# Residue replacements in a nanobody against a Kribbella DNA ligase

The target was an ATP-dependent DNA ligase from Kribbella, possibly a single domain of it.

Target sequence: MKHRATREFVIGGVLGPITRPEVVIAGLYRGDDLVIVGRTVPLSPAQSAELGAVLTPAKPGHPWPDEITSKRWGGKDSKKPLTKVEPLVVAEVAADPATQGGQVRHSMRFIRLRPDLTPDDLDQLDS

Starting nanobody, numbered sequentially along the chain: QLQLQESGPGLVKPSETLSLTCTVSGGSISDGGYLWGWIRQPPGKGLEWIGHILNIRFIYYNPSLENRVTISVDTSKNQFSLKLSSVTAADTAVYYCARDDGGRRGGRFTDYRGQGTLVTVSS

Backbone model:
């Protein structure tokens, strides 16, 4: 029996400035589609600085929306600007059991970058 | 039109260091949003990832090679290079430099590769 403590995702966006991100928005591919699968709890200052050093603004055509809902049924002021990043960087995160509102399904904890991986190395979402 | 060109000796003696340079034209290795890397294909075998550069400052290696490999970047020449020390006949392969744009491609570094250069390890 295999126990998964962490999982790898593509960083497709952040909340907050790209040079000091506050939250990572994680993605996985379903076929050619990059799908939002979750977001992290707020990053530590050290994690924020590390990410700000490696993330690049998205090129045109990034499929994600310009805003993301912070709660599933939350009020209108729960929408936050999504800073889209080039989906090149892989992160290892711990899945937390908390349920999230809006389009973000799960709260996660950022563990580390996985620059030794590329998006091609990741499992796809099931169709 | 991005072009990558490998250069370096095609014959290396056992125990010596293999050294290759990739010269990039039609694009800049300083541009963000790409991975730049080295792969190789031994005769009759599949492609093997050697290592890559993320955003000019982060360099990562295949764990099976990391004790013998160094990748370096020279942004002023728009070049990156590979050194593989203590070579044996098992290191004989076609070596490619390449760029990876991300996304799902069915393998690393399939988007843009140089023509490849055969390096033979032989006494």
């Amino acid at each position: 029996m295999k126990h998964r403590a962490t999982r790898e995702f593509v960083i497709g966006g952040v909340l907050g400035p790209i040079t000091r991100p506050e939250v990572v928005i994680a993605g996985l591919y379903r076929g050619d589609d990059l799908v939002i699968v979750g977001r992290t709890v707020p990053l530590s200052p050290a994690q924020s600085a590390e990410l700000g050093a490696v993330l690049t603004p998205a090129k045109p055509g990034h499929p994600w929306p310009d805003e993301i809902t912070s709660k599933r049924w939350g009020g209108k002021d729960s929408k936050k600007p999504l800073t889209k990043v080039e989906p090149l960087v892989v992160a290892e995160v711990a899945a937390d059991p908390a349920t999230q509102g809006g389009q973000v399904r799960h709260s996660m904890r950022f563990i580390r970058l996985r620059p030794d991986l590329t998006p091609d190395d990741l499992d796809q979402l099931d169709s | 039109q991005l072009q990558l060109q490998e250069s370096g000796p095609g014959l290396v003696k056992p125990s010596e260091t293999l050294s290759l340079t990739c010269t990039v034209s039609g694009g800049s290795i300083s541009d963000g949003g790409y991975l730049w890397g080295w792969i190789r294909q031994p005769p009759g075998k599949g492609l093997e990832w050697i290592g890559h550069i993320l955003n000019i400052r982060f360099i990562y290696y295949n764990p099976s090679l990391e004790n013998r490999v160094t990748i370096s970047v020279d942004t002023s020449k728009n070049q990156f290079s590979l050194k593989l020390s203590s070579v044996t006949a098992a290191d004989t392969a076609v070596y490619y430099c390449a760029r990876d744009d991300g996304g799902r491609r069915g393998g690393r570094f399939t988007d843009y590769r140089g023509q490849g250069t055969l390096v033979t390890v032989s006494s």

All structures and binding changes were predicted computationally, and none was measured in the laboratory.

## Y60L/G103E

Binder Y60 in CDR2 rested against target P115 and D116, while G103 in CDR3 grazed target Y29, P87, P119 and D120. With both replaced, the target was predicted to be held more weakly. No reliable pose emerged to explain why, and the starting nanobody remained the parent.

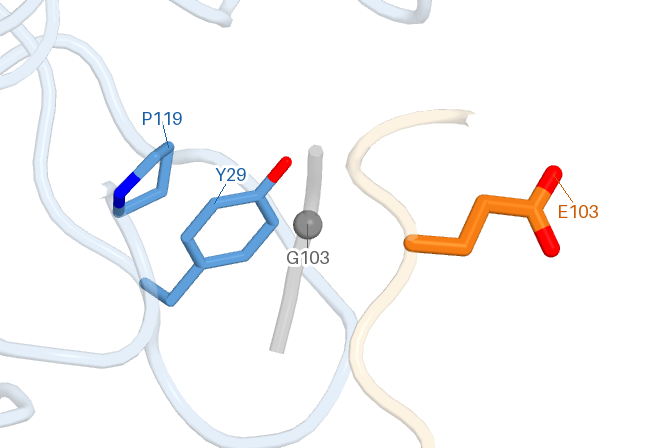
G103E near target Y29 and P119, with the old residue gray, the new one orange and the target's residues blue. These views use one predicted model apiece and draw its polar contacts as dashes; only those that persist from model to model count as bonds in the text.

## G33Y/N55L

Binder G33 in CDR1 lightly contacted target T56, K59, E86 and L88, and N55 in CDR2 hydrogen-bonded to the backbone of target V54. When both replacements were present, the modelled hold loosened. The binding geometry was uncertain, and the pair was dropped.

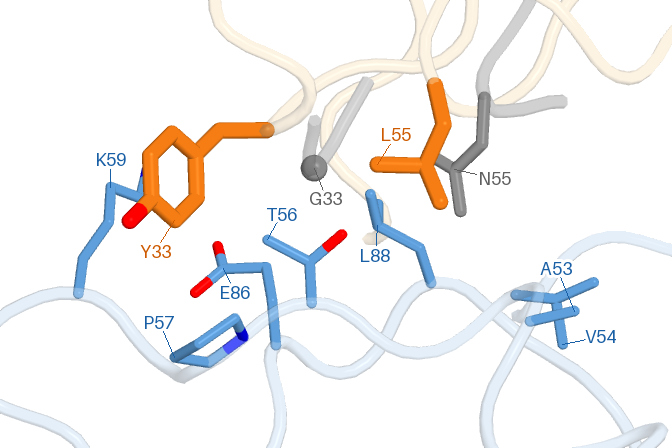
G33Y/N55L beside target V54, T56, K59, E86 and L88.

## G102L/R108H

In CDR3, G102 skimmed target P87, L88 and P119. Binder R108 formed a salt bridge with target D121, lay against T118 and hydrogen-bonded to the D116 backbone. The predicted effect was an impairment, so the parent stayed. Mostly neutral histidine may have forfeited the salt bridge, although no dependable structure confirmed this.

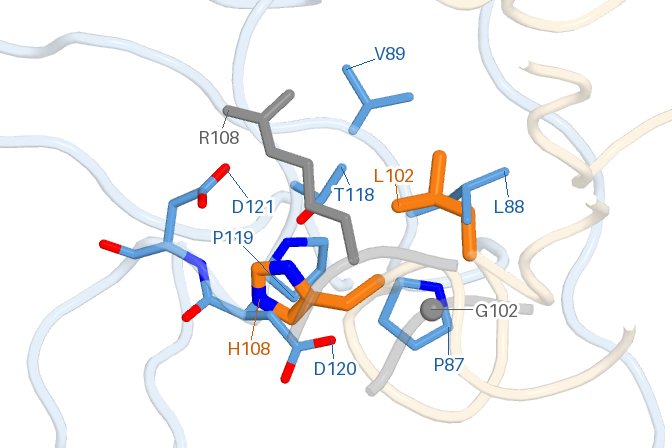
G102L/R108H laid onto the parent's pose, near target P87, L88, T118 and D121.

## N55I

Binder N55, which hydrogen-bonded to the target V54 backbone, was replaced alone. Benchmarked against the parent, the design ranked lower for predicted binding and was set aside. Its pose was unresolved, but branched isoleucine may have added awkward bulk while removing the bond.

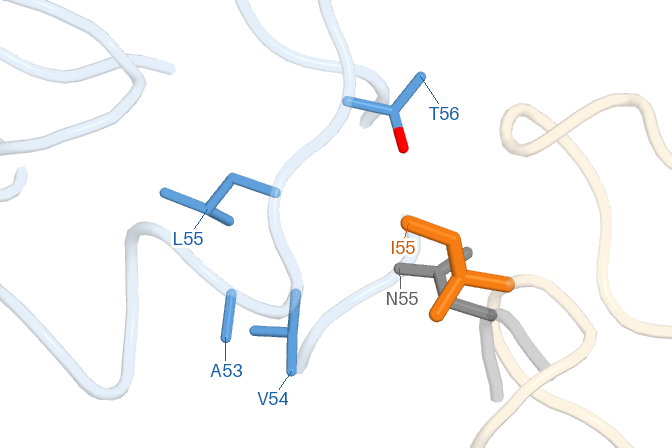
N55I beside target A53, V54, L55 and T56.

## G33N

Binder G33 lay at the edge of target T56, K59, E86 and L88. Upon its replacement, the complex was predicted to form less readily, and glycine was kept. No clear pose resulted; the loop may need glycine's small size or flexibility.

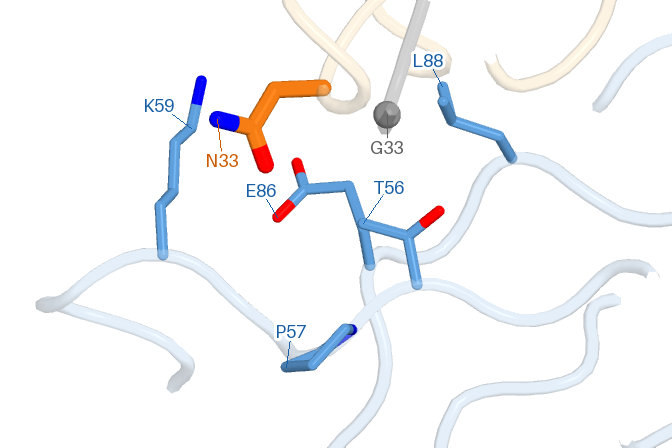
G33N near target T56, K59, E86 and L88.

## F58S/G103L

Binder F58 in CDR2 leaned on target V54, and binder G103 brushed the surface around target Y29 and P119. Adopting this pair was expected to weaken binding, so it was dropped. The new contacts were uncertain, but losing the aromatic ring plausibly cost hydrophobic packing.

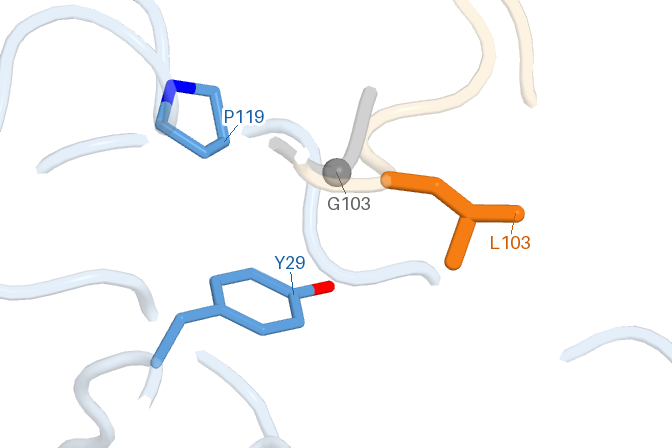
G103L near target Y29 and P119.

## R105Q

Binder R105 in CDR3 hydrogen-bonded through its backbone to target D120. With glutamine present, the predicted hold loosened, and arginine stayed. The design could not be placed reliably. Because glutamine offers the same backbone, the loss may reflect the removal of positive charge near the target's acidic D120 and D121.

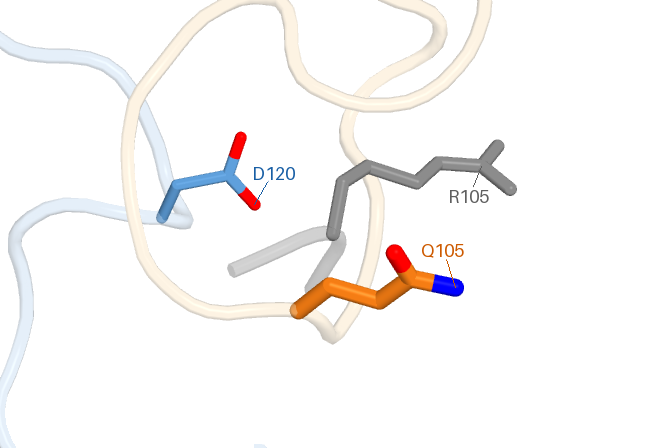
R105Q beside target D120.

## G103W

Binder G103 made only marginal contact with target Y29, P87, P119 and D120. The computed effect of tryptophan was roughly neutral, and the parent was retained.

W103 packed against target Y29, L34, H62, P63 and P87, while the backbones of binder G102 and G107 gained hydrogen bonds to target Y29 and D120, respectively. The position apparently had room for a large ring, but the added contacts brought no clear benefit.

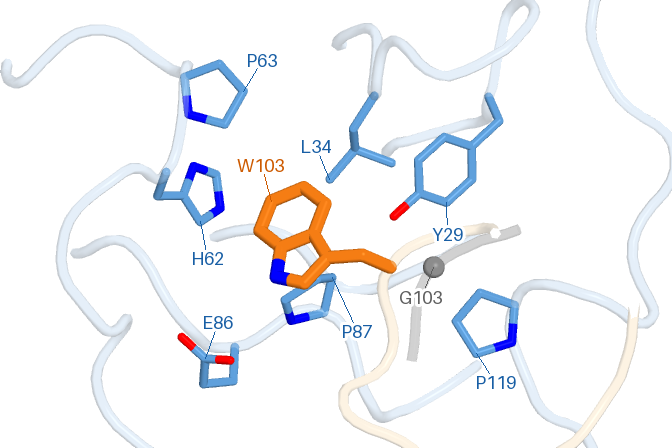
G103W among target Y29, L34, H62, P63 and P87.

## L35Y/R108K

Binder L35 in CDR1 touched target T118, while binder R108 engaged target D116, T118 and D121. Compared with the parent, this design ranked higher for predicted binding and became the new parent.

Y35 packed against target L88 and T118 and hydrogen-bonded to the backbones of L88 and L117. K108 kept the D116 bond and D121 salt bridge but no longer lay against T118. Elsewhere, binder L54 gained contact with target L88, and binder R104 lost its bond to the target D120 backbone. Tyrosine's combination of ring packing and hydroxyl bonding offered a likely explanation, although neither replacement was tested alone.

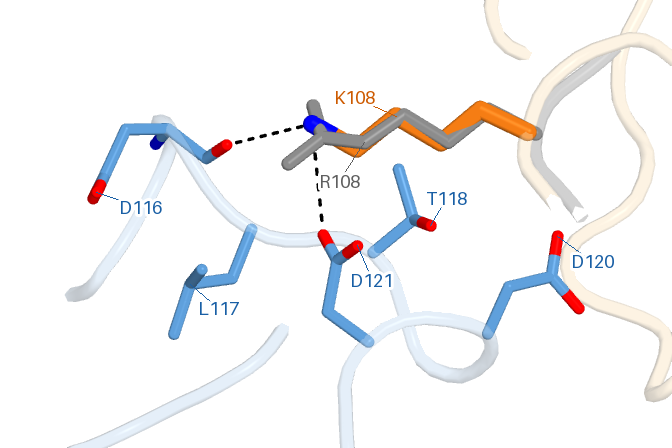
R108K near target D116, T118 and D121.

## H52Q/F58D

Binder H52 in CDR2 hydrogen-bonded to the target P115 backbone, and binder F58 covered target V54. After both replacements, the modelled complex formed far less readily, and the design was discarded. No credible pose remained. Placing a carboxylate against valine was probably costly, and glutamine may also have disturbed the P115 bond.

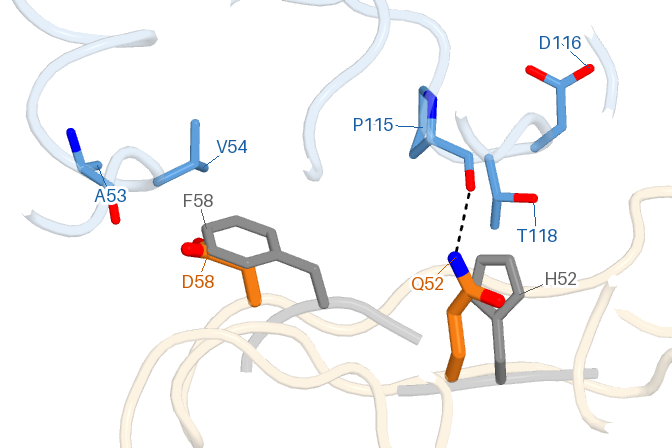
H52Q/F58D near target V54, P115 and D116.

## Y35E/Y60R

Binder Y35 engaged target L88, L117 and T118, while binder Y60 rested on target P115. With this pair, the target was predicted to be held far more weakly, so the parent stood. The pose was uncertain, but both replacements put charges where rings had packed, and the target's nearby aspartates may have repelled E35.

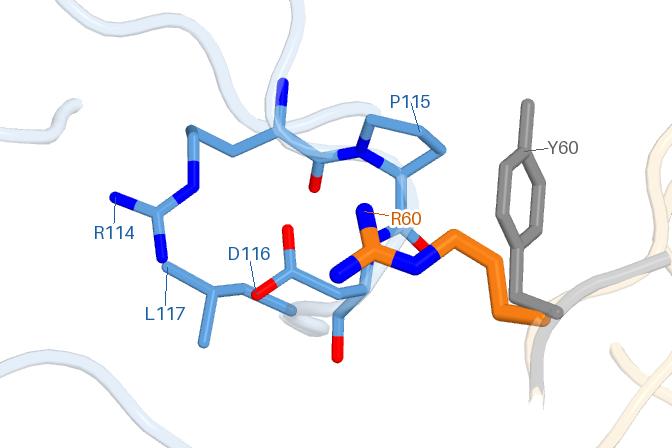
Y60R laid onto the parent's pose, near target R114, P115 and D116.

## N55A/F58Y

Binder N55 and F58 both met target V54, through a hydrogen bond to its backbone and through packing, respectively. With both replacements present, the predicted hold tightened, and this design became the parent.

A55 packed against V54, while Y58 hydrogen-bonded to target E50 and spread across V54, L113 and P115. Binder L54 shifted from target L88 to P115. The backbones of binder G106 and G107 gained bonds to target D120, and binder D100 no longer sat close to that like charge. Alanine may have fitted where isoleucine had not, and tyrosine's wider reach may have helped, but their contributions were not separated.

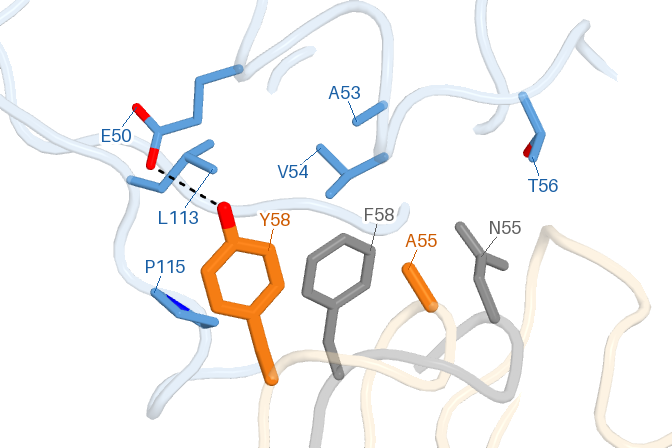
N55A/F58Y beside target E50, V54, L113 and P115.

## D100H/D111A

In CDR3, D100 grazed target L88 and T118, and D111 had no persistent target contact. Replacing both was predicted to impair binding, and the aspartates were kept.

H100 only brushed T118, and A111 made no stable contact. Packing of binder H52 on target D116 disappeared, binder L54 moved from target P115 to V54 and L88, and binder G102 replaced G106 in bonding to target D120. One or both aspartates may have supported the interface indirectly by shaping the loop.

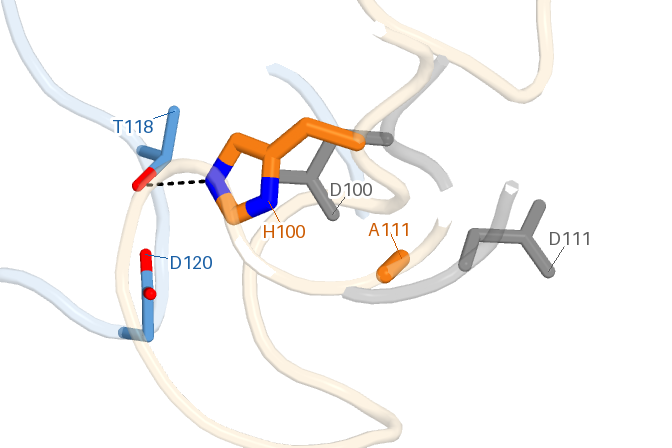
D100H/D111A with target T118 and D120.

## Y60I

Binder Y60 lay against target P115 and D116. Benchmarked against the parent, the isoleucine design ranked higher for predicted binding and was carried forward.

I60 touched the same two residues, so the contacts did not explain the gain. Its compact, beta-branched shape may have fitted better. Leucine and arginine had been tried here only alongside other replacements and in earlier parents, which prevented direct comparison.

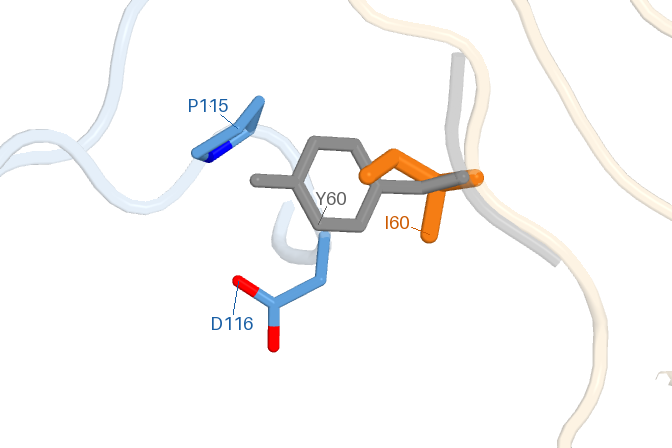
Y60I against target P115 and D116.

## Y58F/G106S

Binder Y58 bonded to target E50 and covered V54, L113 and P115, while binder G106 lightly touched target D120. Upon both replacements, the complex was expected to form less readily, and the parent was retained.

F58 preserved the packing but lost the E50 bond, and S106 had no lasting target contact. This suggested a role for the tyrosine hydroxyl, although reduced flexibility at position 106 could also have mattered.

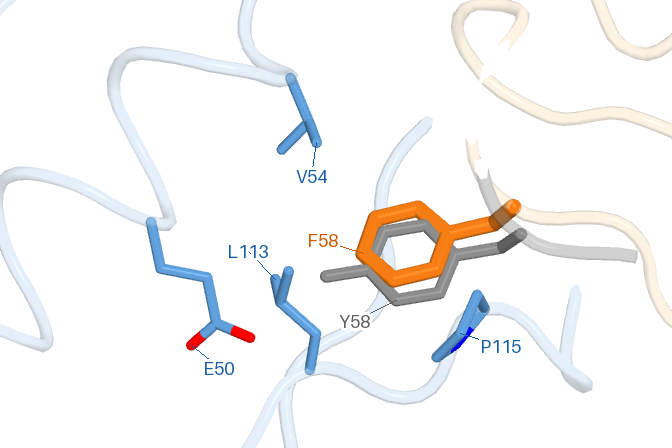
Y58F near target E50, V54, L113 and P115.

## Overall design and target preferences

The best design carried L35Y/N55A/F58Y/Y60I/R108K. It ranked far above the starting nanobody for predicted binding, with moderate confidence in its modelled interface.

Final sequence: QLQLQESGPGLVKPSETLSLTCTVSGGSISDGGYYWGWIRQPPGKGLEWIGHILAIRYIIYNPSLENRVTISVDTSKNQFSLKLSSVTAADTAVYYCARDDGGRRGGKFTDYRGQGTLVTVSS

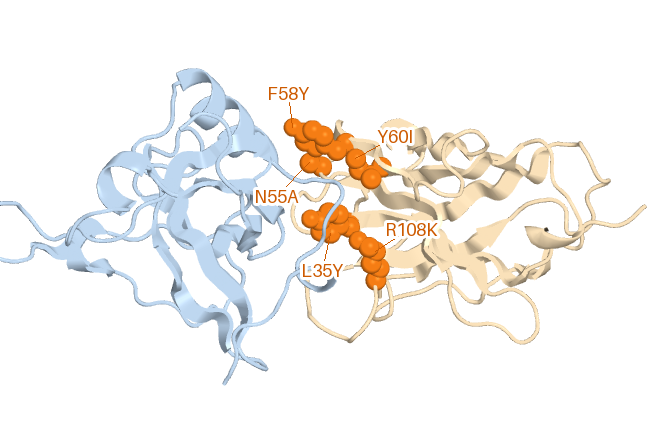
The final complex, with the target pale blue, the binder pale orange and the replaced side chains as orange spheres.

The predictions favored tyrosines that both pack and hydrogen-bond: binder Y35 at target L88, L117 and T118, and binder Y58 at target E50, V54, L113 and P115. Around them, the preferred binder had a small A55 against target V54, with hydrophobic L54 and I60 and hydrogen-bonding H52 at target P115. In CDR3, the predictions favored retaining positive side chains, with R104 at target Y29 and Q124, R105 near target D120 and K108 paired with target D121, while the G107 backbone bonded to D120.

They disfavored isoleucine at binder position 55, asparagine at 33 and glutamine at 105. Less certainly, because the evidence came from paired replacements, they argued against acidic residues at 35 or 58, arginine at 60, and removing both D100 and D111.